Side-chain changes in a minibinder against ribosomal protein bL9

The target is bL9, a protein of the large ribosomal subunit, from Mycoplasmatota. Its binding site combines a long helical face with neighbouring strands and loops, and the binder is a helical protein of 93 residues. All structures and effects on binding described here are computed, not measured.

Target sequence: MKVILTKDHKDLGKAKSIVEVSPGYAQNFLFKNKLAVPYTKENQRKLEQQLIKEIEDHKQKVLDSQKLKAELEKVELVYKLKVAHVETGETHHSITAKQIMKSLADHGFHLEKHTFEKVFLKTVGPHYVQAKLFGDVEARLEVVIKEDDGK

Starting binder: SEEDEKEIKKLIKKANLSPKMLELLKKQIEEFKKLGLDEKDIIFFVKFILERYLEAIESADDDEDEEFRDEAFESIMSRVLTFAIFAVERKNQ

Backbone model:
């Protein structure tokens, strides 16, 4: 008989999977211990509604991430830093992921902590930083370092 | 399509799937084909599996040991297979 597992089973499979078992094993062990439910139309519909909701929530996350990409790509972050080496444009201080996250929060963007990786900007001029959003969605953020001449 | 292949390749690289996970994913794709799903539905489910897996490992506060990753990946694939079975059964009614 077919059953829907409600909990992970070492030999049968993962929770919410459909497995074929003997009727005796189902009745005397699986149902008794609440490890599975019968593969009925009602139980199928209940599980399907849970899975539909999971897919719909996922689609909404993709859509929200695409909207966030569009908004982030309109932003230009500007930092004024003192130059350490005039010939190269190298600055005394660098711009890191932490500073970018703080600046974006000041602009009303609240991003996941893993959005930016390996960010280290230490030269005057324009830079483009990749923001890793939900799934395969990525935004290209413009970060400009300008010379701080103190005046 | 070429755009879908690009997106899947990005997801596979980002997820850093083990050789075992890649083999499991290939087997899952074959099961989707046996169920009669078209290419567009298969691509959708593959992307969904990968994105849900990424979400699971990125939101975890615990260690990143291989057993945790294997269980998360297998759990997601199992639920998606169950949904695919329901979707095919609805088409046959």
């Amino acid at each position: 008989m077919k059953v829907i597992l409600t909990k992970d089973h070492k030999d049968l499979g993962k929770a919410k999977s459909i497995v074929e078992v003997s009727p005796g094993y189902a009745q005397n062990f699986l149902f008794k211990n609440k490890l599975a439910v019968p593969y009925t139309k009602e139980n199928q519909r209940k599980l399907e509604q849970q899975l539909i909701k999971e897919i719909e929530d996922h689609k909404q996350k993709v859509l929200d991430s695409q909207k966030l990409k569009a908004e982030l790509e309109k932003v230009e972050l500007v930092y004024k830093l003192k130059v350490a080496h005039v010939e190269t444009g190298e600055t005394h201080h660098s711009i890191t992921a932490k500073q970018i996250m703080k600046s974006l929060a000041d602009h009303g963007f609240h991003l996941e902590k893993h959005t930016f990786e390996k960010v280290f900007l230490k030269t005057v001029g324009p830079h483009y930083v990749q923001a890793k959003l939900f799934g395969d969605v990525e935004a290209r953020l413009e970060v400009v370092i300008k010379e701080d001449d103190g005046k | 399509s070429e755009e879908d292949e690009k997106e899947i390749k990005k997801l596979i690289k980002k997820a850093n799937l083990s050789p075992k996970m890649l083999e499991l994913l290939k087997k899952q794709i074959e099961e989707f084909k046996k169920l009669g799903l078209d290419e567009k539905d298969i691509i959708f489910f593959v992307k969904f599996i990968l994105e849900r897996y990424l979400e699971a490992i990125e939101s975890a506060d615990d260690d990143e040991d291989e057993e945790f990753r294997d269980e998360a990946f297998e759990s997601i694939m199992s639920r998606v297979l169950t949904f695919a079975i329901f979707a095919v059964e609805r088409k046959n009614q």

Binder helix 3 lies against target E54, I55 and H58 and the loop at G135 and D136, while helix 4 covers target K16, I18 and the stretch from Q44 to I55. Each variant is compared with the parent, the best design up to that point. Changes always refer to the binder, and target residues are marked as such.

1. E55M/F86Y is predicted to weaken binding sharply. In the parent, E55 forms a salt bridge with target K61, and F86 nestles among target I18, Y39, L47 and L51. Methionine cannot keep the bridge, and tyrosine brings a hydroxyl into a largely nonpolar patch. Either could be costly, but the variant has no reliable placement on the target from which to judge.

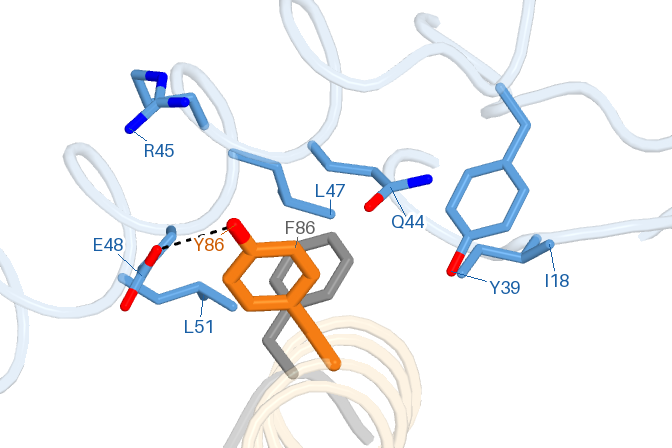
F86Y beside target I18, Y39, L47 and L51, with the old side chain gray, the new one orange and target residues blue. Here and below, any dashes link polar atoms that lie close in one sampled model; the text follows the consensus of the predictions, so the two can differ.

2. With E71Q/R79I, predicted affinity is much lower. E71 only grazes target K14, whereas R79 lies along target K16 and L51 and pairs with target E54. Isoleucine has neither the reach nor the charge for that pairing, making it the likelier cause, although the changes come together and the modelled complex is uncertain.

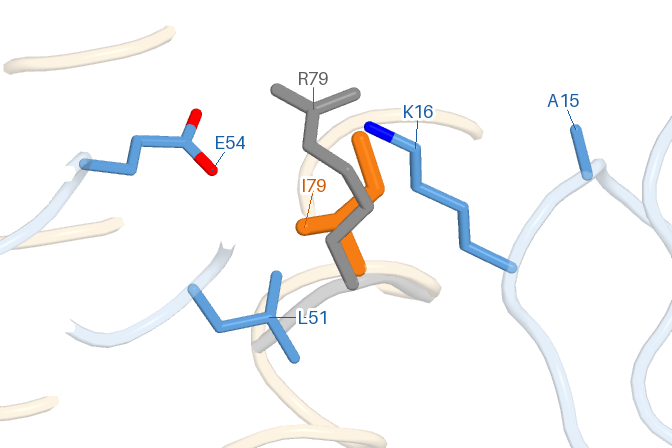
R79I, laid onto the parent's pose, near target K16, L51 and E54.

3. E51L/R79K is expected to hurt. Lysine keeps the packing of R79 and its salt bridge to target E54. Leucine still touches target H58 and G135 but gives up the hydrogen bond from E51 to H58, and some packing elsewhere is lost. The missing bond is a plausible, though unisolated, explanation.

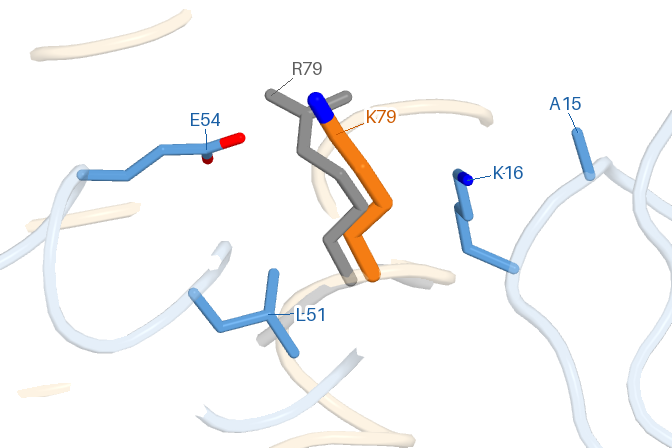
R79K with target K16, L51 and E54.

4. F48L/E51T/S78L is far less likely to bind, by the model. In the parent, F48 covers target E54, I55 and H58, E51 bonds to that histidine, and S78 rests against target K14, all on helices 3 and 4. The changes shorten the side chains facing the histidine and add bulk beside the lysine. No dependable structure emerges to separate these effects.

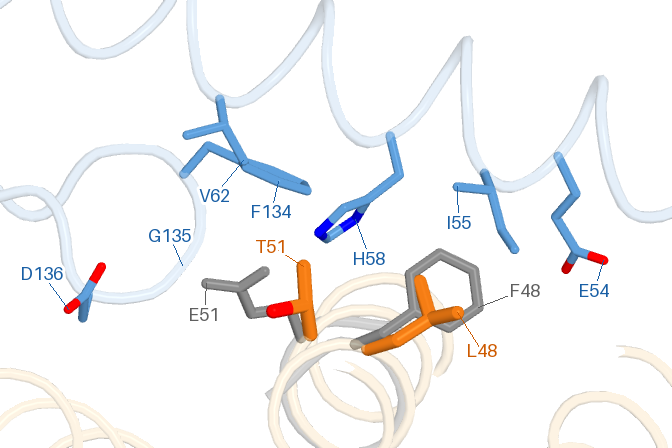
E51T and F48L, laid onto the parent's pose, near target I55, H58 and G135.

5. Predicted affinity falls steeply with E55R/R90L. E55 on helix 3 pairs with target K61, and R90 near the end of helix 4 pairs with target E48. The first change reverses a charge and the second removes one. Losing these attractions could explain the result, though the model cannot place the variant with confidence.

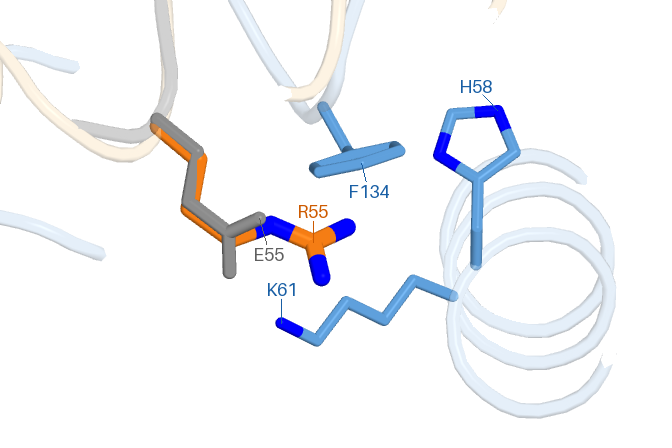
E55R, laid onto the parent's pose, near target H58, K61 and F134.

6. F48M/E74Q is expected to hurt considerably. E74 has only a glancing contact with target K14, so suspicion falls more on replacing the flat ring of F48 with a flexible chain over target I55 and H58. This remains an inference, since the variant's position on the target is unresolved.

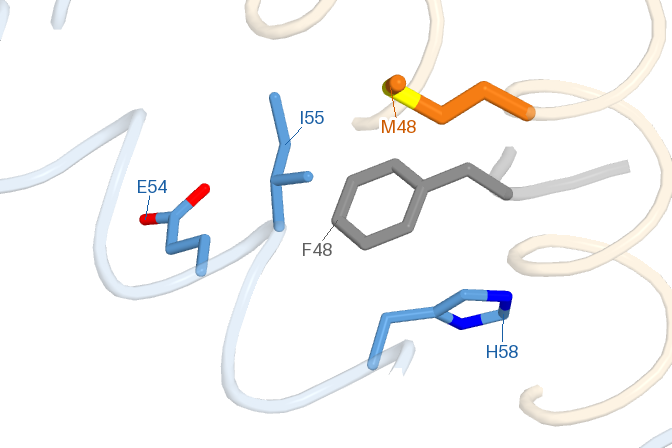
F48M with target E54, I55 and H58.

7. E58R/S78A is predicted to strengthen binding. E58, on helix 3, scarcely reaches target H114, whereas arginine forms a salt bridge with target E112 and hydrogen bonds to target T115 and the backbone of K132 and L133. A78 keeps the contact that serine made with target K14. The gain could reflect the new contacts, removal of an acid near target E112, or the helix-favoring alanine. This variant becomes the parent.

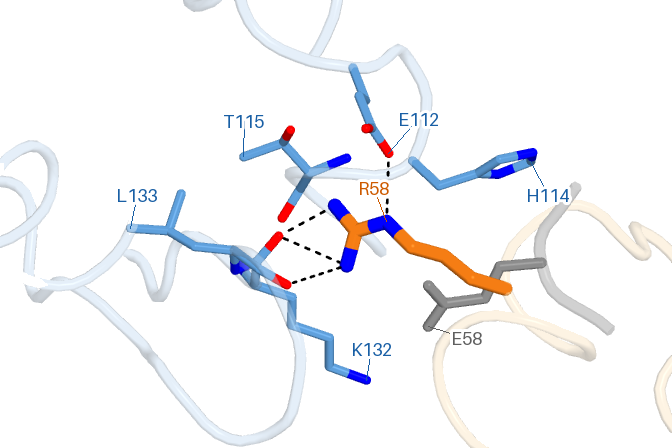
E58R among target E112, H114, T115, K132 and L133.

8. With F48Y/R52E, predicted affinity is higher. Tyrosine preserves the ring packing on target I55 and H58 and adds a hydrogen bond to the backbone of target E54. Position 52 trades its salt bridge with target E54 for one with target K61, and also hydrogen bonds to H58. Both changes appear to suit this partly polar stretch of helix, and they are carried forward together.

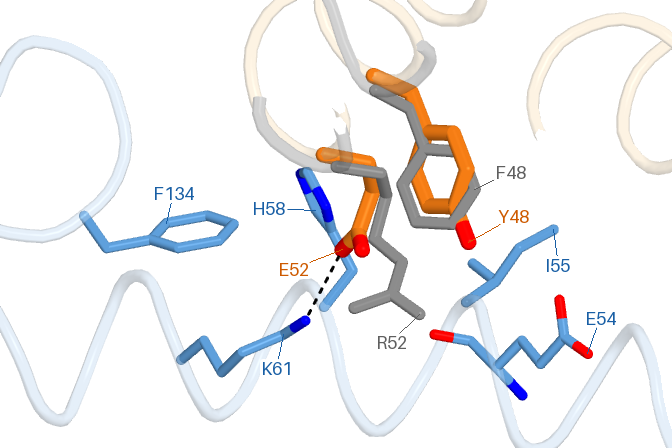
F48Y and R52E facing target E54, I55, H58 and K61.

9. E71D/E74Q leaves predicted affinity about the same. On helix 4, aspartate retains the salt bridge of E71 with target K14, along with its proximity to the like-charged target D8. Q74 loses its own bridge to that lysine but still lies against it, suggesting that the charge at 74 is dispensable here. The parent is retained.

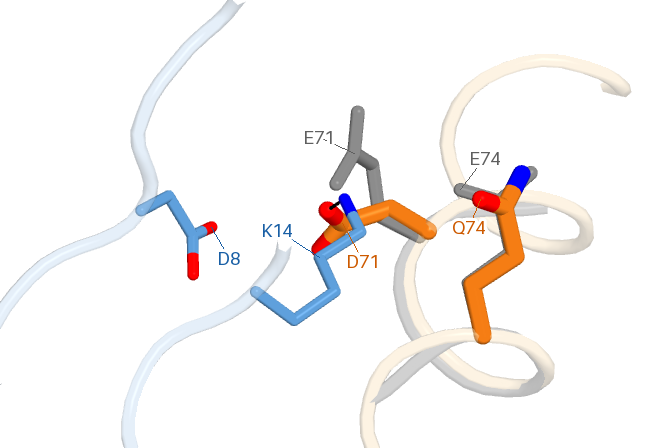
E71D and E74Q near target D8 and K14.

10. L54I/I57V/R79K is expected neither to help nor to hurt appreciably. Position 54 only brushes target G135 before and after, and valine withdraws from a marginal contact with target H114. Lysine again reproduces the contacts of R79, including the bridge to target E54. Its tolerance here points toward E51L as the cause of the loss in variant 3. None of these changes is kept.

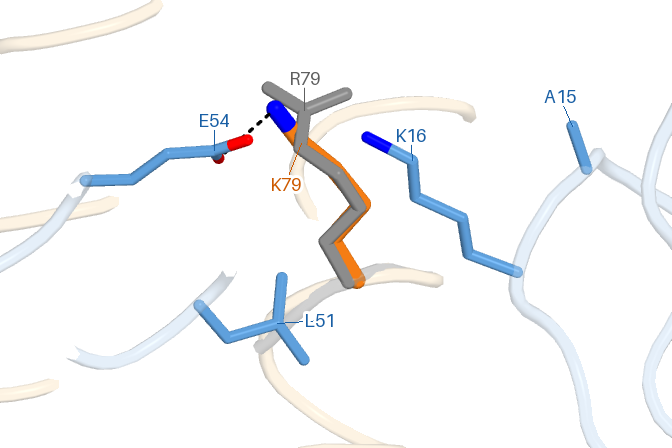
R79K beside target K16, L51 and E54.

11. R58F/E71D/E74Q is about as likely to bind as the parent, by the model. The last two changes behave as in variant 9, making this mainly a test of position 58. Phenylalanine gives up arginine's contacts with target E112, T115, K132 and L133, keeping only a backbone hydrogen bond to target H114, while E55 regains its bridge to target K61. The arginine network therefore seems less important than it looks. The parent stands.

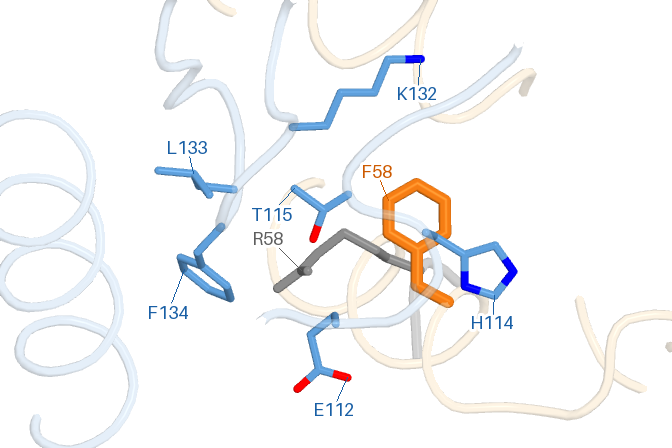
R58F among target E112, H114, T115, K132 and L133.

12. E51Q/S59K/A87Q is expected to help. E51 sat close to the like-charged target D136, whereas glutamine hydrogen bonds to it and keeps the bond to target H58. Position 59 goes from a faint contact with target E112 to a backbone hydrogen bond with target H114, and position 87 has no steady contact in either form. L54 also settles onto target G135 and D136, although E52 loses its bridge to target K61. Relief of repulsion at 51 is an attractive explanation, but it is not isolated. All three changes enter the parent.

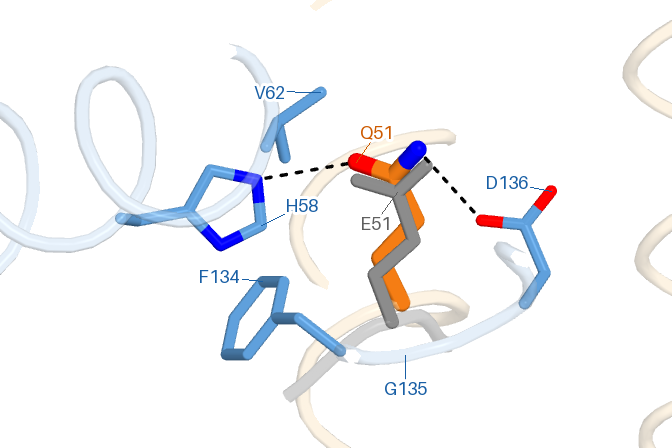
E51Q with target H58, G135 and D136.

13. Y48L/F83G is predicted to weaken binding. Leucine still reaches target H58 but no longer covers target I55. Glycine removes the ring that lay across target L51, I52 and I55, and it also favors helices poorly. Both changes uncover the same nonpolar ridge, which probably accounts for the loss.

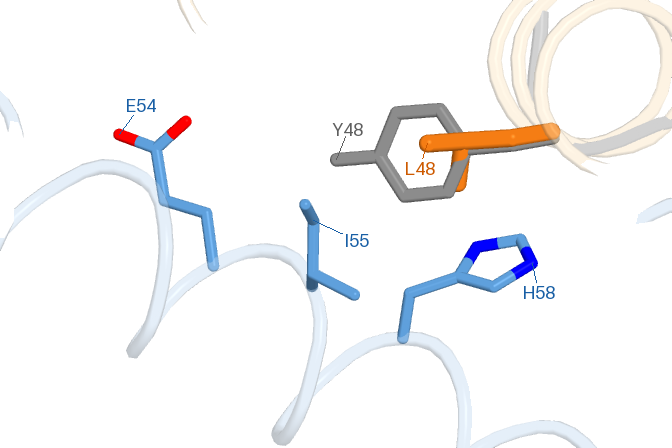
Y48L beside target E54, I55 and H58.

14. Predicted affinity is far lower for Q51F/S75G. Phenylalanine presses against target H58, V62 and D136 but cannot replace glutamine's hydrogen bonds to the histidine and aspartate. Position 75 remains at the fringe of target K14, although glycine may loosen helix 4. As with E51L, nonpolar contact seems a poor substitute for hydrogen bonding at 51.

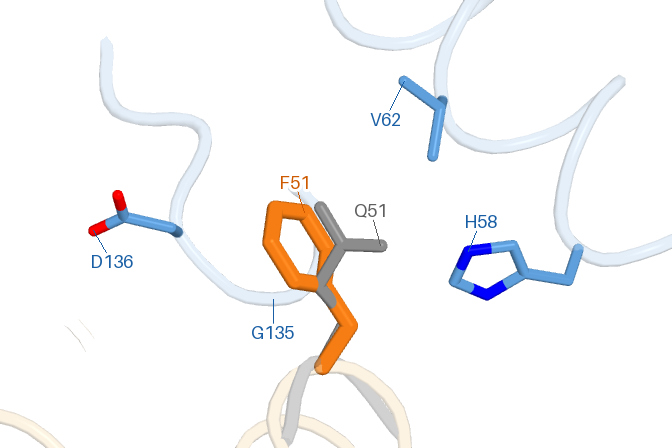
Q51F among target H58, V62, G135 and D136.

15. E52S/E55L/F86S is expected to hurt badly. S52 falls short of target H58. L55 keeps its contact with target F134 but loses the hydrogen bond to the backbone of target G135. S86 touches only target Q44, abandoning Y39, L47, E48 and L51. With contacts stripped from both helices, no single change can be blamed.

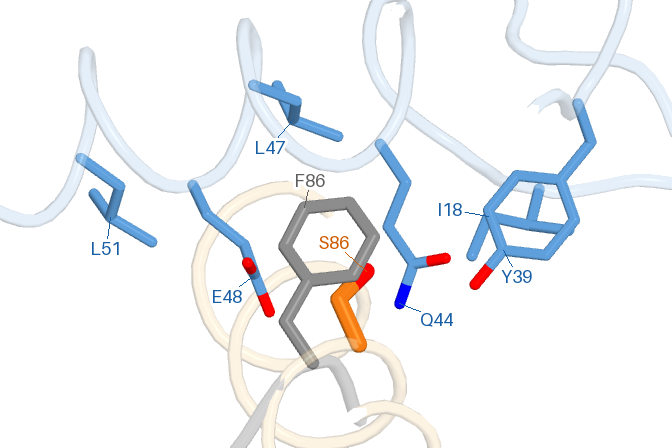
F86S near target Y39, Q44, L47, E48 and L51.

16. F44V/E52H/A78Y is much less likely to bind, by the model. Valine, on helix 3, loses the packing of F44 on target I55 and K59. H52 still touches target H58 but hydrogen bonds to target E54 instead, and Q51 also loses its bond to H58. Y78 finds no partner beyond target K14 despite its size. Lost packing and disrupted bonding around the target histidine may both contribute.

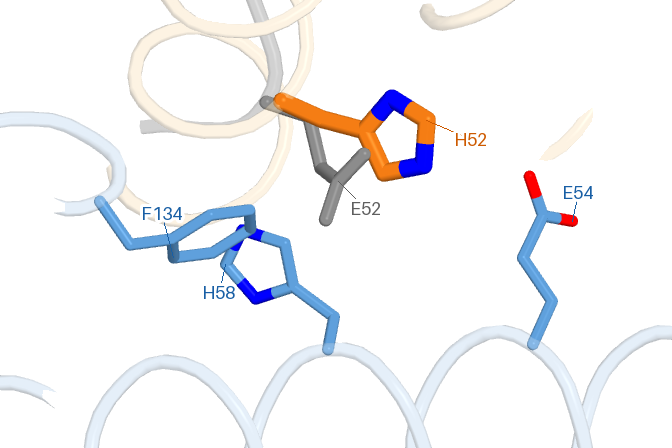
E52H with target E54, H58 and F134.

17. L54I/S75N makes little difference to predicted affinity. Isoleucine keeps leucine's contact with target G135 but not D136, and asparagine only skims target D8 and K14. R58 loses its salt bridge with target E112 at no evident net cost, consistent with variant 11. The parent is unchanged.

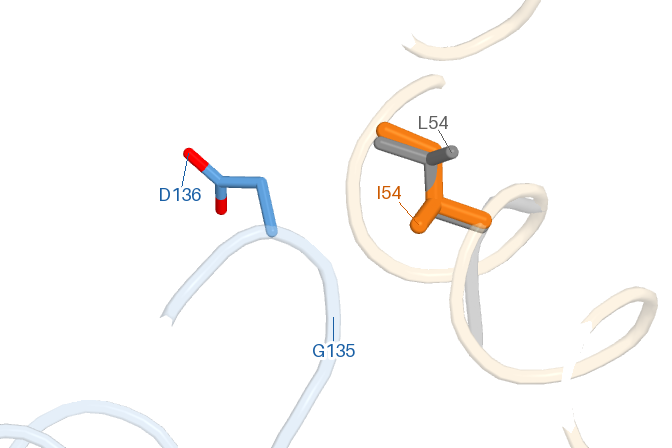
L54I beside target G135 and D136.

18. E52F/A78V is predicted to weaken binding greatly. Phenylalanine lies on target I55 and H58 but forfeits the hydrogen bond from E52 to H58, and Q51 loses its bonds to target H58 and D136. Valine adds contact with target S17 to that with K14, though its branched side chain suits a helix less well than alanine. The extra packing apparently cannot offset the damaged polar network.

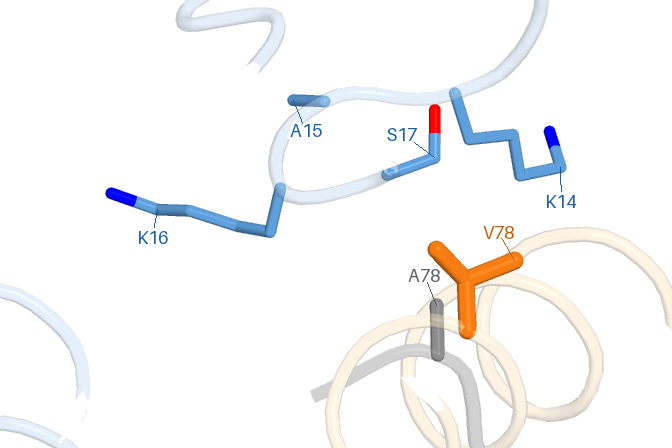
A78V next to target K14, K16 and S17.

The best design overall is variant 12, carrying F48Y/E51Q/R52E/E58R/S59K/S78A/A87Q. Its predicted affinity is far higher than that of the starting binder, and its interface is modelled with confidence.

Final binder: SEEDEKEIKKLIKKANLSPKMLELLKKQIEEFKKLGLDEKDIIFFVKYILQEYLEAIRKADDDEDEEFRDEAFESIMARVLTFAIFQVERKNQ

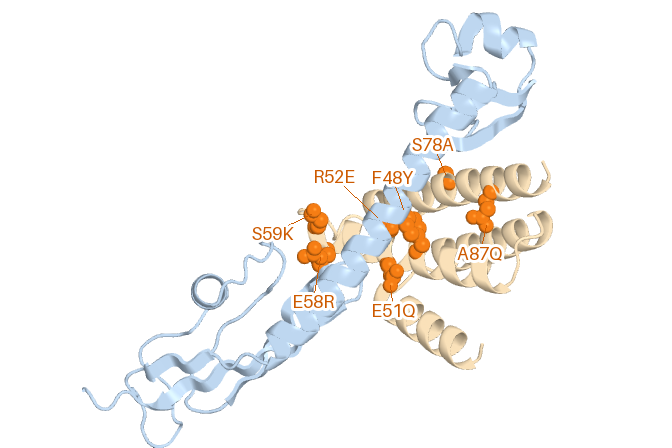
The final complex, with the target pale blue, the binder pale orange and side chains that differ from the start shown as orange spheres.

The predictions favor aromatic cover for the target's long helix: binder F44, Y48 and F83 around target I55, and F86 against target Y39, L47 and L51. Beside this core, they favor hydrogen-bonding side chains, with neutral glutamine at 51 linking target H58 and D136, and glutamate at 52 engaging H58. A long basic residue at 79, arginine or lysine, suits target E54. The better designs also retain E55 near target F134 and G135, and R90 opposite target E48. Binder K14, T82, I85 and E89 contribute contacts but are never varied.

The predictions disfavor shrinking the aromatic residues, placing nonpolar side chains at 51 or 52, and using anything bulkier than serine or alanine at 78. Positions 54, 58, 71 and 74 tolerate the substitutions tried in the later parents. Because every variant combines changes, these preferences rest on recurring patterns and are less certain for any single residue.